Interviewer: The target is a DUF1844 domain-containing protein: MTEKDSPVSIDFSTFAVSLGSAALMGLGLAKNPATGNFEKNLDSAKLHIDLLTMLKEKTKGNLTKEEEELLNALLYDTKMRYVEVVKGESKEETKAK

The starting binder is a nanobody, numbered sequentially along its chain: DVQLVESGGGLVQAGGSLGLSCAASGTTLIYAQVGWYRQAPGKQREMVATSLGTVKIKYADSAKGRFTISRDNAKNTVYLQMNSLKPEDTAVYYCNYVEFVPGQPSLNYWGQGTQVTVSS

Predicted structure:
Amino acid sequence: MTEKDSPVSIDFSTFAVSLGSAALMGLGLAKNPATGNFEKNLDSAKLHIDLLTMLKEKTKGNLTKEEEELLNALLYDTKMRYVEVVKGESKEETKAK
Amino acid sequence: DVQLVESGGGLVQAGGSLGLSCAASGTTLIYAQVGWYRQAPGKQREMVATSLGTVKIKYADSAKGRFTISRDNAKNTVYLQMNSLKPEDTAVYYCNYVEFVPGQPSLNYWGQGTQVTVSS
Repeated sequence: MTEKDSPVSIDFSTFAVSLGSAALMGLGLAKNPATGNFEKNLDSAKLHIDLLTMLKEKTKGNLTKEEEELLNALLYDTKMRYVEVVKGESKEETKAK
Repeated sequence: DVQLVESGGGLVQAGGSLGLSCAASGTTLIYAQVGWYRQAPGKQREMVATSLGTVKIKYADSAKGRFTISRDNAKNTVYLQMNSLKPEDTAVYYCNYVEFVPGQPSLNYWGQGTQVTVSS
């Protein structure tokens, strides 16, 4: 049985992860924890990927090595998943002849 | 709902090794902070290791060089490899997940724990 505990402190890394999580929710790959439901919305997914991209540009030269590696990993992974989800939808549309 | 199930605990001799695992369901591990905590009798629960994404890893001083946290996102599972165990490592070990979502408080999940006993 799970229960809530002490809050984790907010820093750059946890903020970046939160944007990545929201992108996954928009891709339909994670549940919204407030509702417990999958709520796919590709516009929202792209918005959050664009926010991560903006963060990378605005923080250039100002991140620790660990922070930079995390942000780059989030961008790579969310973009790859975005492409996979979009490709899967195109494939589904083609089959619906 | 999120469910966390620890396994791999047991009795081990000092100097030995033990691998713990925590299987998660109801969530996706990829971006969660994952961690291992422990609580010895009469003591406060303490951090042993945490991992945010695959690159931001922290260890308690008592664990550095001996313990390794890792994860397998395909299996939705997090691991703690414990080497060079000491009697003072005896505790209940808990798996922890933290989800971060913009505009919401972080959500913190705990497993039931698995007992690790290190005999001298």

How does it sit on the target?

Designer: The structures and outcomes here are all computed predictions, unverified by experiment. The binder's three CDR loops lie across a mostly helical surface. In CDR1, Y31 rests among target G20, L24, L74, D77 and T78. In CDR2, L52 and V55 meet target L70. In CDR3, F100 and P102 lie along the target helix running through T14 and A22, while V101 and L107 touch P33 in a target loop.

Interviewer: Does changing the binder's Y to F at position 31, with Q to E at position 33, strengthen its predicted hold?

Designer: No, predicted binding gets weaker. Phenylalanine lacks the hydroxyl that lets Y31 hydrogen-bond to target D77, and glutamate puts a charge where Q33 grazes the nonpolar target V8. Either could hurt, and the variant has no reliable placement to inspect.

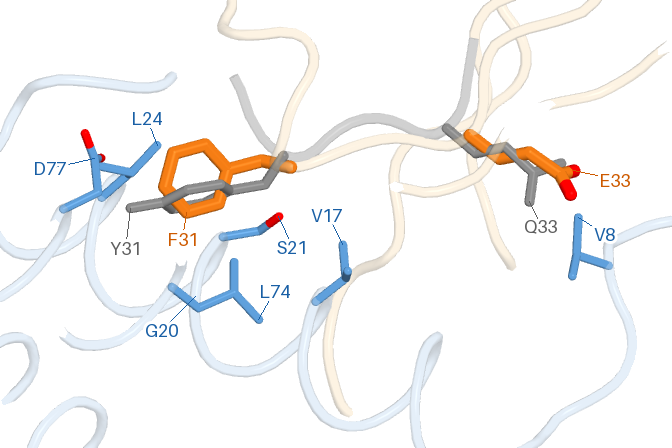
Y to F at position 31 and Q to E at position 33, with old side chains gray, new ones orange, and target residues including V8, L24 and D77 blue. These views use one predicted model apiece and draw its polar contacts as dashes; some don't hold up in repeat predictions, and the text doesn't count them.

Interviewer: Could P to N at position 102 give a tighter hold?

Designer: No, a looser hold is expected. P102 fits against target S18, L19 and A22, whereas the asparagine variant's position is uncertain. Proline probably supplies both a compact nonpolar surface and a stiffer loop.

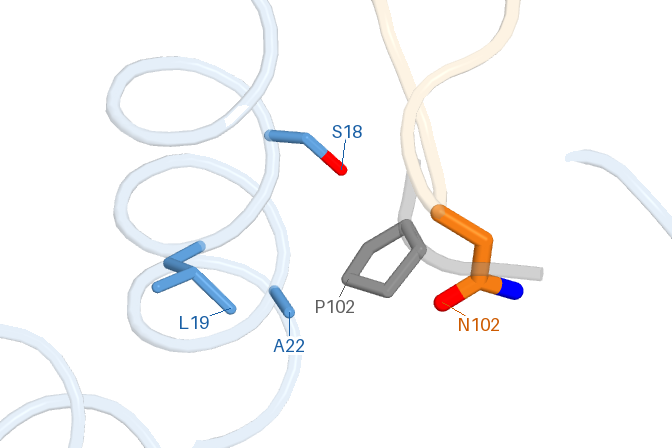
P to N at position 102, beside target S18, L19 and A22.

Interviewer: Would L to V at position 52, with Y to K at position 109, make predicted binding weaker than the working design's, or stronger?

Designer: Weaker, most likely. L52 touches target S13, V17 and L70, which the shorter valine may struggle to reach. Y109 has no consistent target contact but could support its own loop. No clear bound arrangement emerges, and the two effects can't be separated.

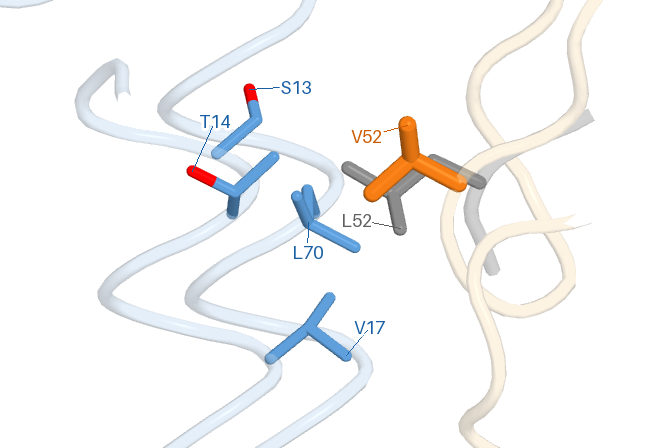
L to V at position 52, beside target S13, V17 and L70.

Interviewer: What happens with Y to I at position 31?

Designer: Binding probably deteriorates sharply, and the binder no longer settles convincingly on the target. Y31 spans two target helices, touching G20 and L24 on one and L74, D77 and T78 on the other. Isoleucine has neither its ring nor its hydroxyl, so being hydrophobic seems insufficient here.

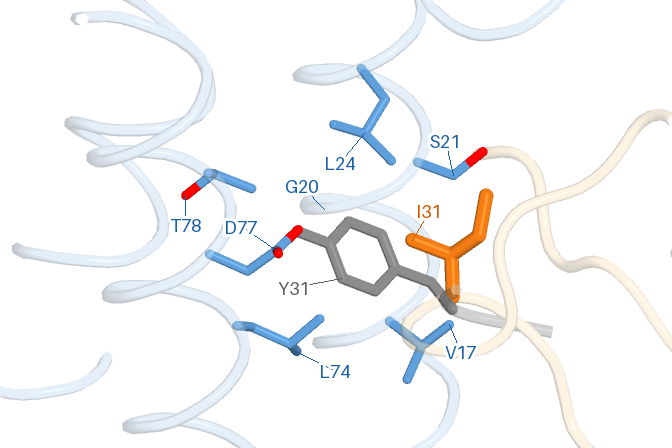
Y to I at position 31, among target G20, L24, L74 and D77.

Interviewer: Does Q to I at position 33, with N to Y at position 108, strengthen modelled binding?

Designer: No, predicted binding gets much weaker. Q33 only brushes target V8, N108 has no regular partner, and the variant can't be placed with confidence. The contacts don't explain so large a loss.

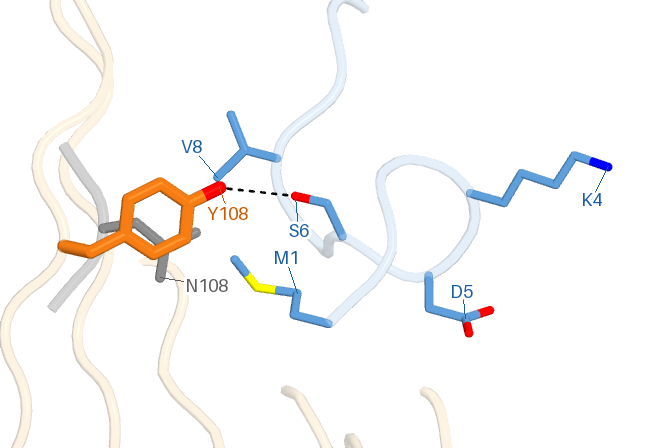
N to Y at position 108, with target K4, D5, S6 and V8.

Interviewer: Could V to L at position 101 tighten the hold?

Designer: Yes, the modelled hold is tighter. Leucine keeps valine's contact with target P33 and also reaches target M25. Its extra length plausibly covers more nonpolar surface. L101 joins the working design.

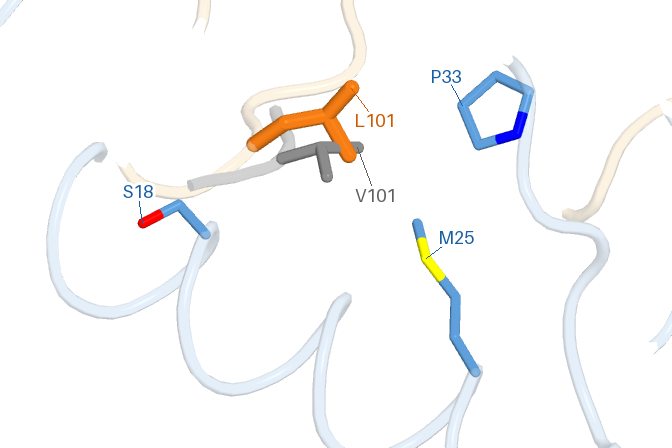
V to L at position 101, beside target S18, M25 and P33.

Interviewer: Would F to V at position 100 make predicted binding weaker or stronger?

Designer: Much weaker, most likely. In the working design, F100 lies across target V8, T14 and S18. A small, branched valine probably can't cover that stretch, and the variant yields no dependable bound structure.

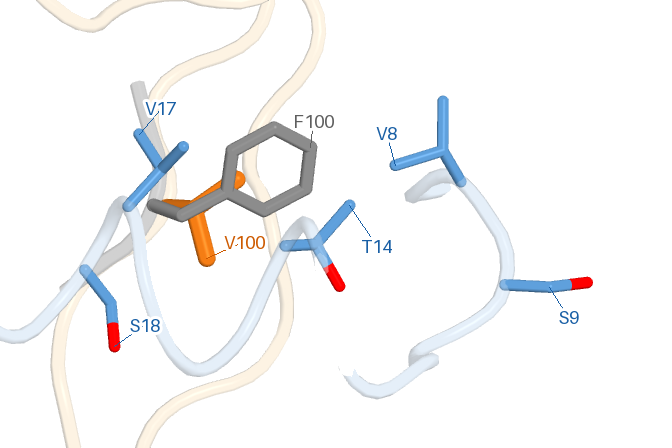
F to V at position 100, beside target V8, T14 and S18.

Interviewer: What happens with G to L at position 53 and F to Y at position 100?

Designer: Binding probably improves. Where glycine has no lasting contact, L53 meets target L70 and L74, a natural hydrophobic match. Y100 keeps target T14 and S18, trades V8 for V17, and forms a backbone hydrogen bond to target S21. Elsewhere, binder G26 and T27 gain hydrogen bonds to target K31, while binder Y37 and N108 leave target P7 and binder L52 leaves target T14. Both edits carry forward, though neither can take the credit alone.

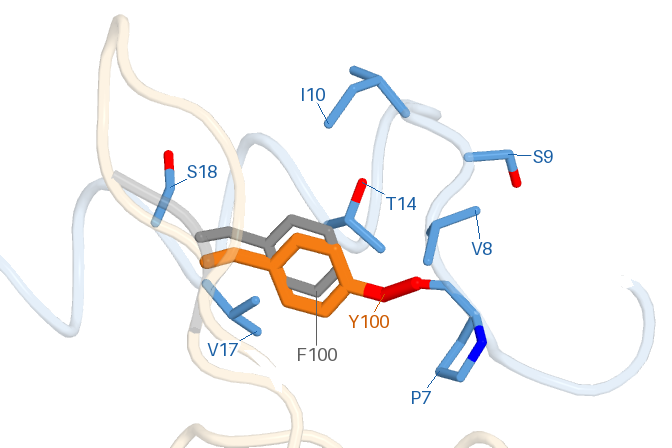
F to Y at position 100, beside target V8, T14, V17 and S18.

Interviewer: Does Q to M at position 33, with Y to V at position 100, strengthen the predicted hold?

Designer: No, computed binding gets far weaker. V100 keeps target T14 and the backbone bond to target S21 but loses target V17 and S18. M33 adds only glancing contact with target V8 and T14. Together with the earlier valine result, this suggests position 100 needs a broad side chain.

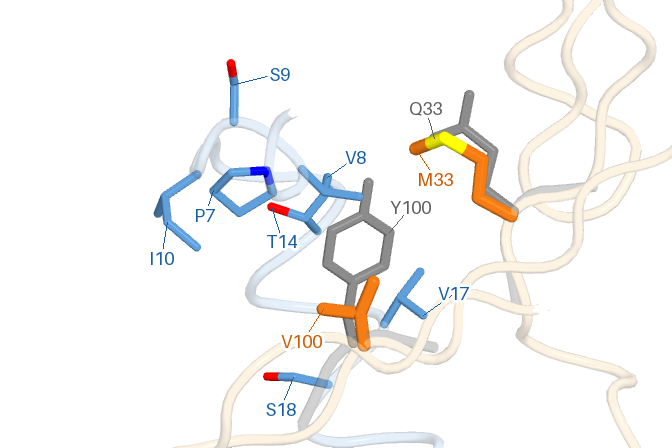
Y to V at position 100 and Q to M at position 33, with target V8, T14, V17 and S18.

Interviewer: Could V to S at position 55, with Y to H at position 100, give a tighter hold?

Designer: No, it is predicted to loosen. V55 rests against target E66, E69 and L70, which serine merely skims. H100 still touches target T14, V17 and S18 but loses the backbone bond to S21. Either smaller, more polar replacement could be responsible, and new contacts from binder Y37 and V98 to target P7 and V8 apparently don't compensate.

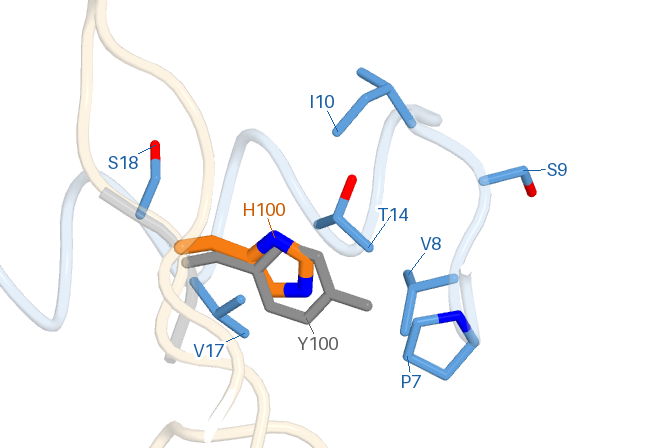
Y to H at position 100, beside target T14, V17 and S18.

Interviewer: Would T to N at position 28, with L to I at position 52, leave predicted binding weaker or stronger?

Designer: Stronger, most likely, although the contacts don't show why. N28 stays against target A30 but loses threonine's hydrogen bond to the backbone of target L29. I52 keeps target L70 and lets go of S13 and V17. Both edits enter the working design.

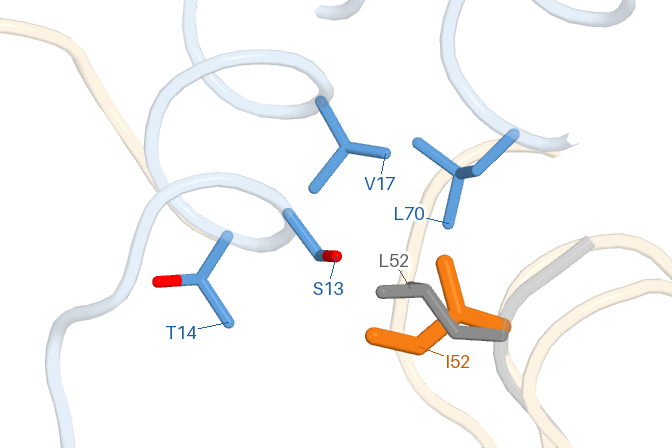
L to I at position 52, beside target S13, V17 and L70.

Interviewer: What happens with Y to H at position 31 and S to T at position 106?

Designer: Binding probably deteriorates greatly, leaving no trustworthy pose. Y31 now hydrogen-bonds to both target D77 and the backbone of target T78, and the shorter histidine may be unable to reach them. S106 only grazes target V8. That makes losing tyrosine the likelier cause, though this trial doesn't isolate it.

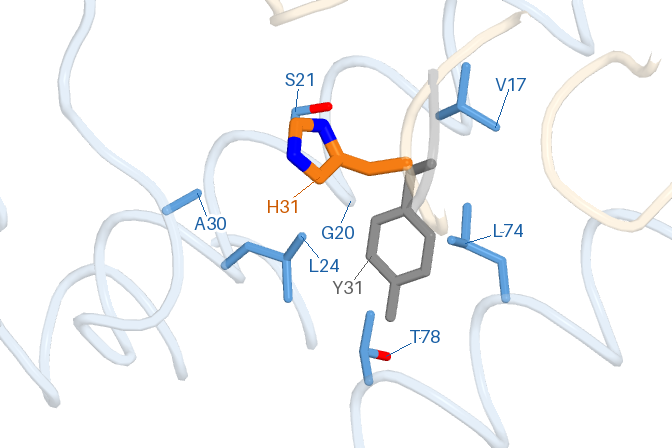
Y to H at position 31, laid onto the earlier design's pose, with target G20, L24, L74 and T78.

Interviewer: Does L to N at position 29, with I to P at position 30, strengthen computed binding?

Designer: Yes, predicted binding strengthens. Binder L29 has no stable partner, whereas N29 hydrogen-bonds to target S21. P30 keeps target L24, gives up target R81, and may stiffen the loop. Binder G26 and T27 release target K31, while binder I52 gains target V17 and binder V98 and S106 gain target V8. The pair carries forward, with each edit's share unknown.

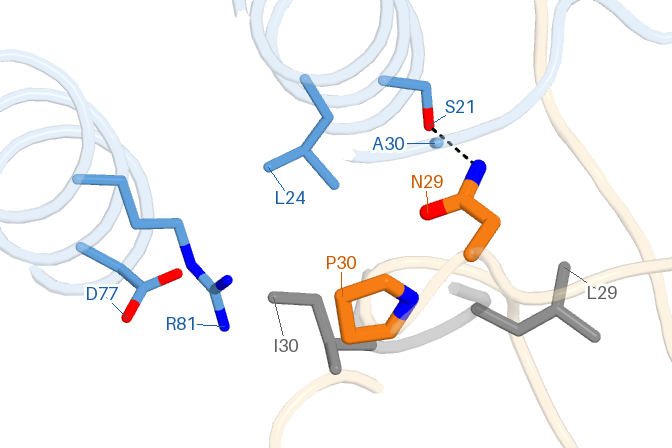
L to N at position 29 and I to P at position 30, with target S21, L24 and R81.

Interviewer: Could L to K at position 53, with Y to R at position 100, tighten the hold?

Designer: No, the expected hold is looser. K53 keeps target L74 but shifts from L70 to A73. Y100 by now hydrogen-bonds to the backbone of target S9, and R100 keeps that bond and adds one to the backbone of target P7, but loses target V17. Binder Y31 also loses its bond to target T78. Charged side chains may suit these partly nonpolar patches poorly, even with an added hydrogen bond.

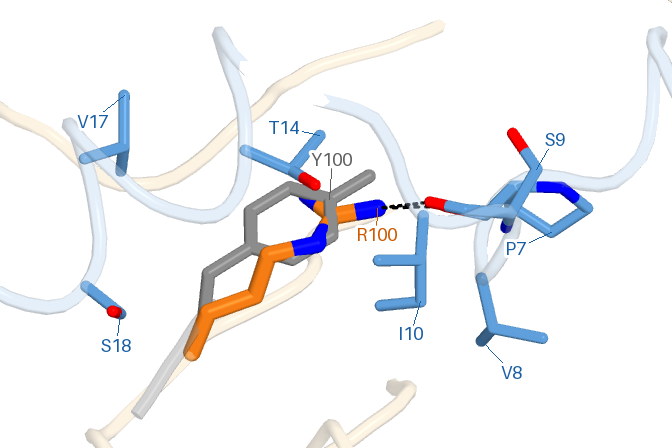
Y to R at position 100, beside target P7, S9, T14 and V17.

Interviewer: Would S to A at position 106 make predicted binding weaker or stronger?

Designer: Probably neither, as the two come out roughly equal. Both side chains touch target V8, suggesting that serine's hydroxyl contributes little. Binder Y100 also picks up target V8, without clear benefit. The working design keeps S106.

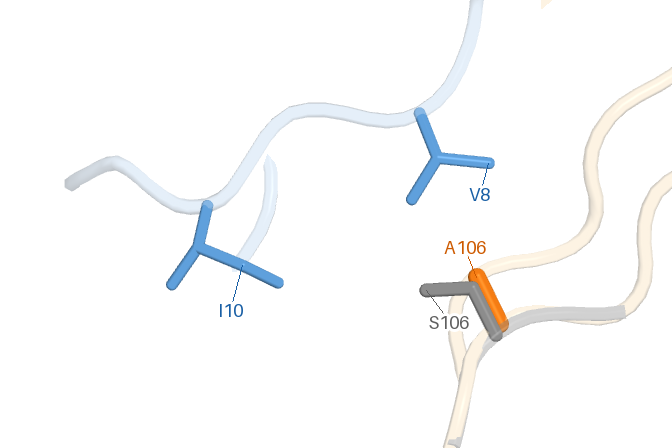
S to A at position 106, beside target V8 and I10.

Interviewer: What happens with N to D at position 29 and S to L at position 106?

Designer: Binding probably falls steeply. Yet D29 still hydrogen-bonds to target S21 and L106 still touches target V8, so the contacts don't account for it. Partly burying aspartate's charge could be costly, or leucine could crowd its surroundings.

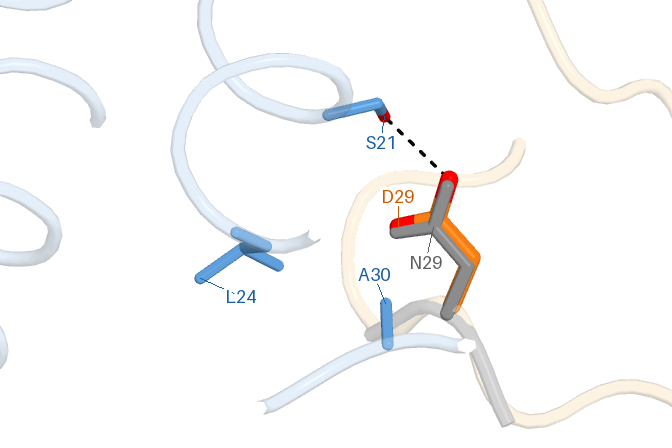
N to D at position 29, beside target S21, L24 and A30.

Interviewer: Does N to M at position 29, with S to R at position 106, strengthen the predicted hold?

Designer: No, modelled binding gets much weaker, and the binder's placement becomes uncertain. Methionine can't reproduce asparagine's hydrogen bond to target S21, and arginine brings bulk and charge beside target V8. Either might drive the loss.

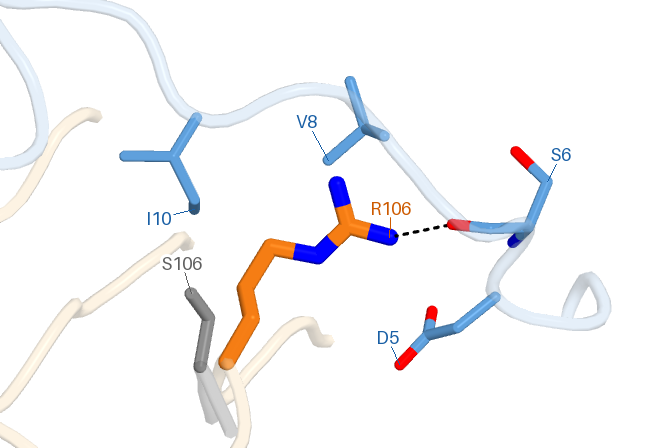
S to R at position 106, with target D5, S6, V8 and I10.

Interviewer: Which design comes out best overall?

Designer: The working design, which carries N28, N29, P30, I52, L53, Y100 and L101. Its interface is confidently modelled, and it is predicted to bind far better than the start. Its sequence is: DVQLVESGGGLVQAGGSLGLSCAASGTNNPYAQVGWYRQAPGKQREMVATSILTVKIKYADSAKGRFTISRDNAKNTVYLQMNSLKPEDTAVYYCNYVEYLPGQPSLNYWGQGTQVTVSS

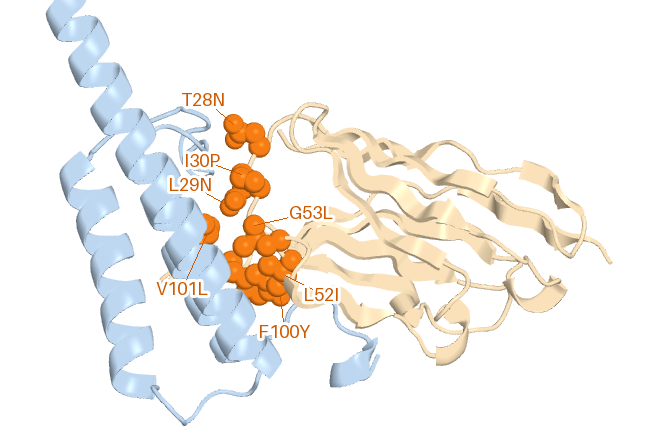
The whole final complex, with the target pale blue, the binder pale orange, and side chains that differ from the start as orange spheres.

Interviewer: So what does this target want from a binder?

Designer: The predictions favor large aromatic anchors at binder positions 31 and 100. Tyrosine at 31 bridges the target helices and hydrogen-bonds to target D77 and T78. Tyrosine at 100 covers target T14, V17 and S18, though no trial isolates its advantage over phenylalanine.

Around them, the predictions favor nonpolar side chains: leucine at 101 by target P33, proline at 102 against target S18 and A22, and I52, L53 and V55 over the patch formed by target V17, L70 and L74. In CDR1, they favor N28 by the target loop around K31, a neutral hydrogen-bonding N29 facing target S21, and P30 against target L24. The support for these CDR2 residues and for positions 28 to 30 comes from paired edits.

They argue against replacing Y31 or P102 and against shrinking position 100. Less firmly, they discourage charge at 29, 53 or 100 and replacing Q33. At 106, beside target V8, they favor keeping the side chain small, as serine or alanine.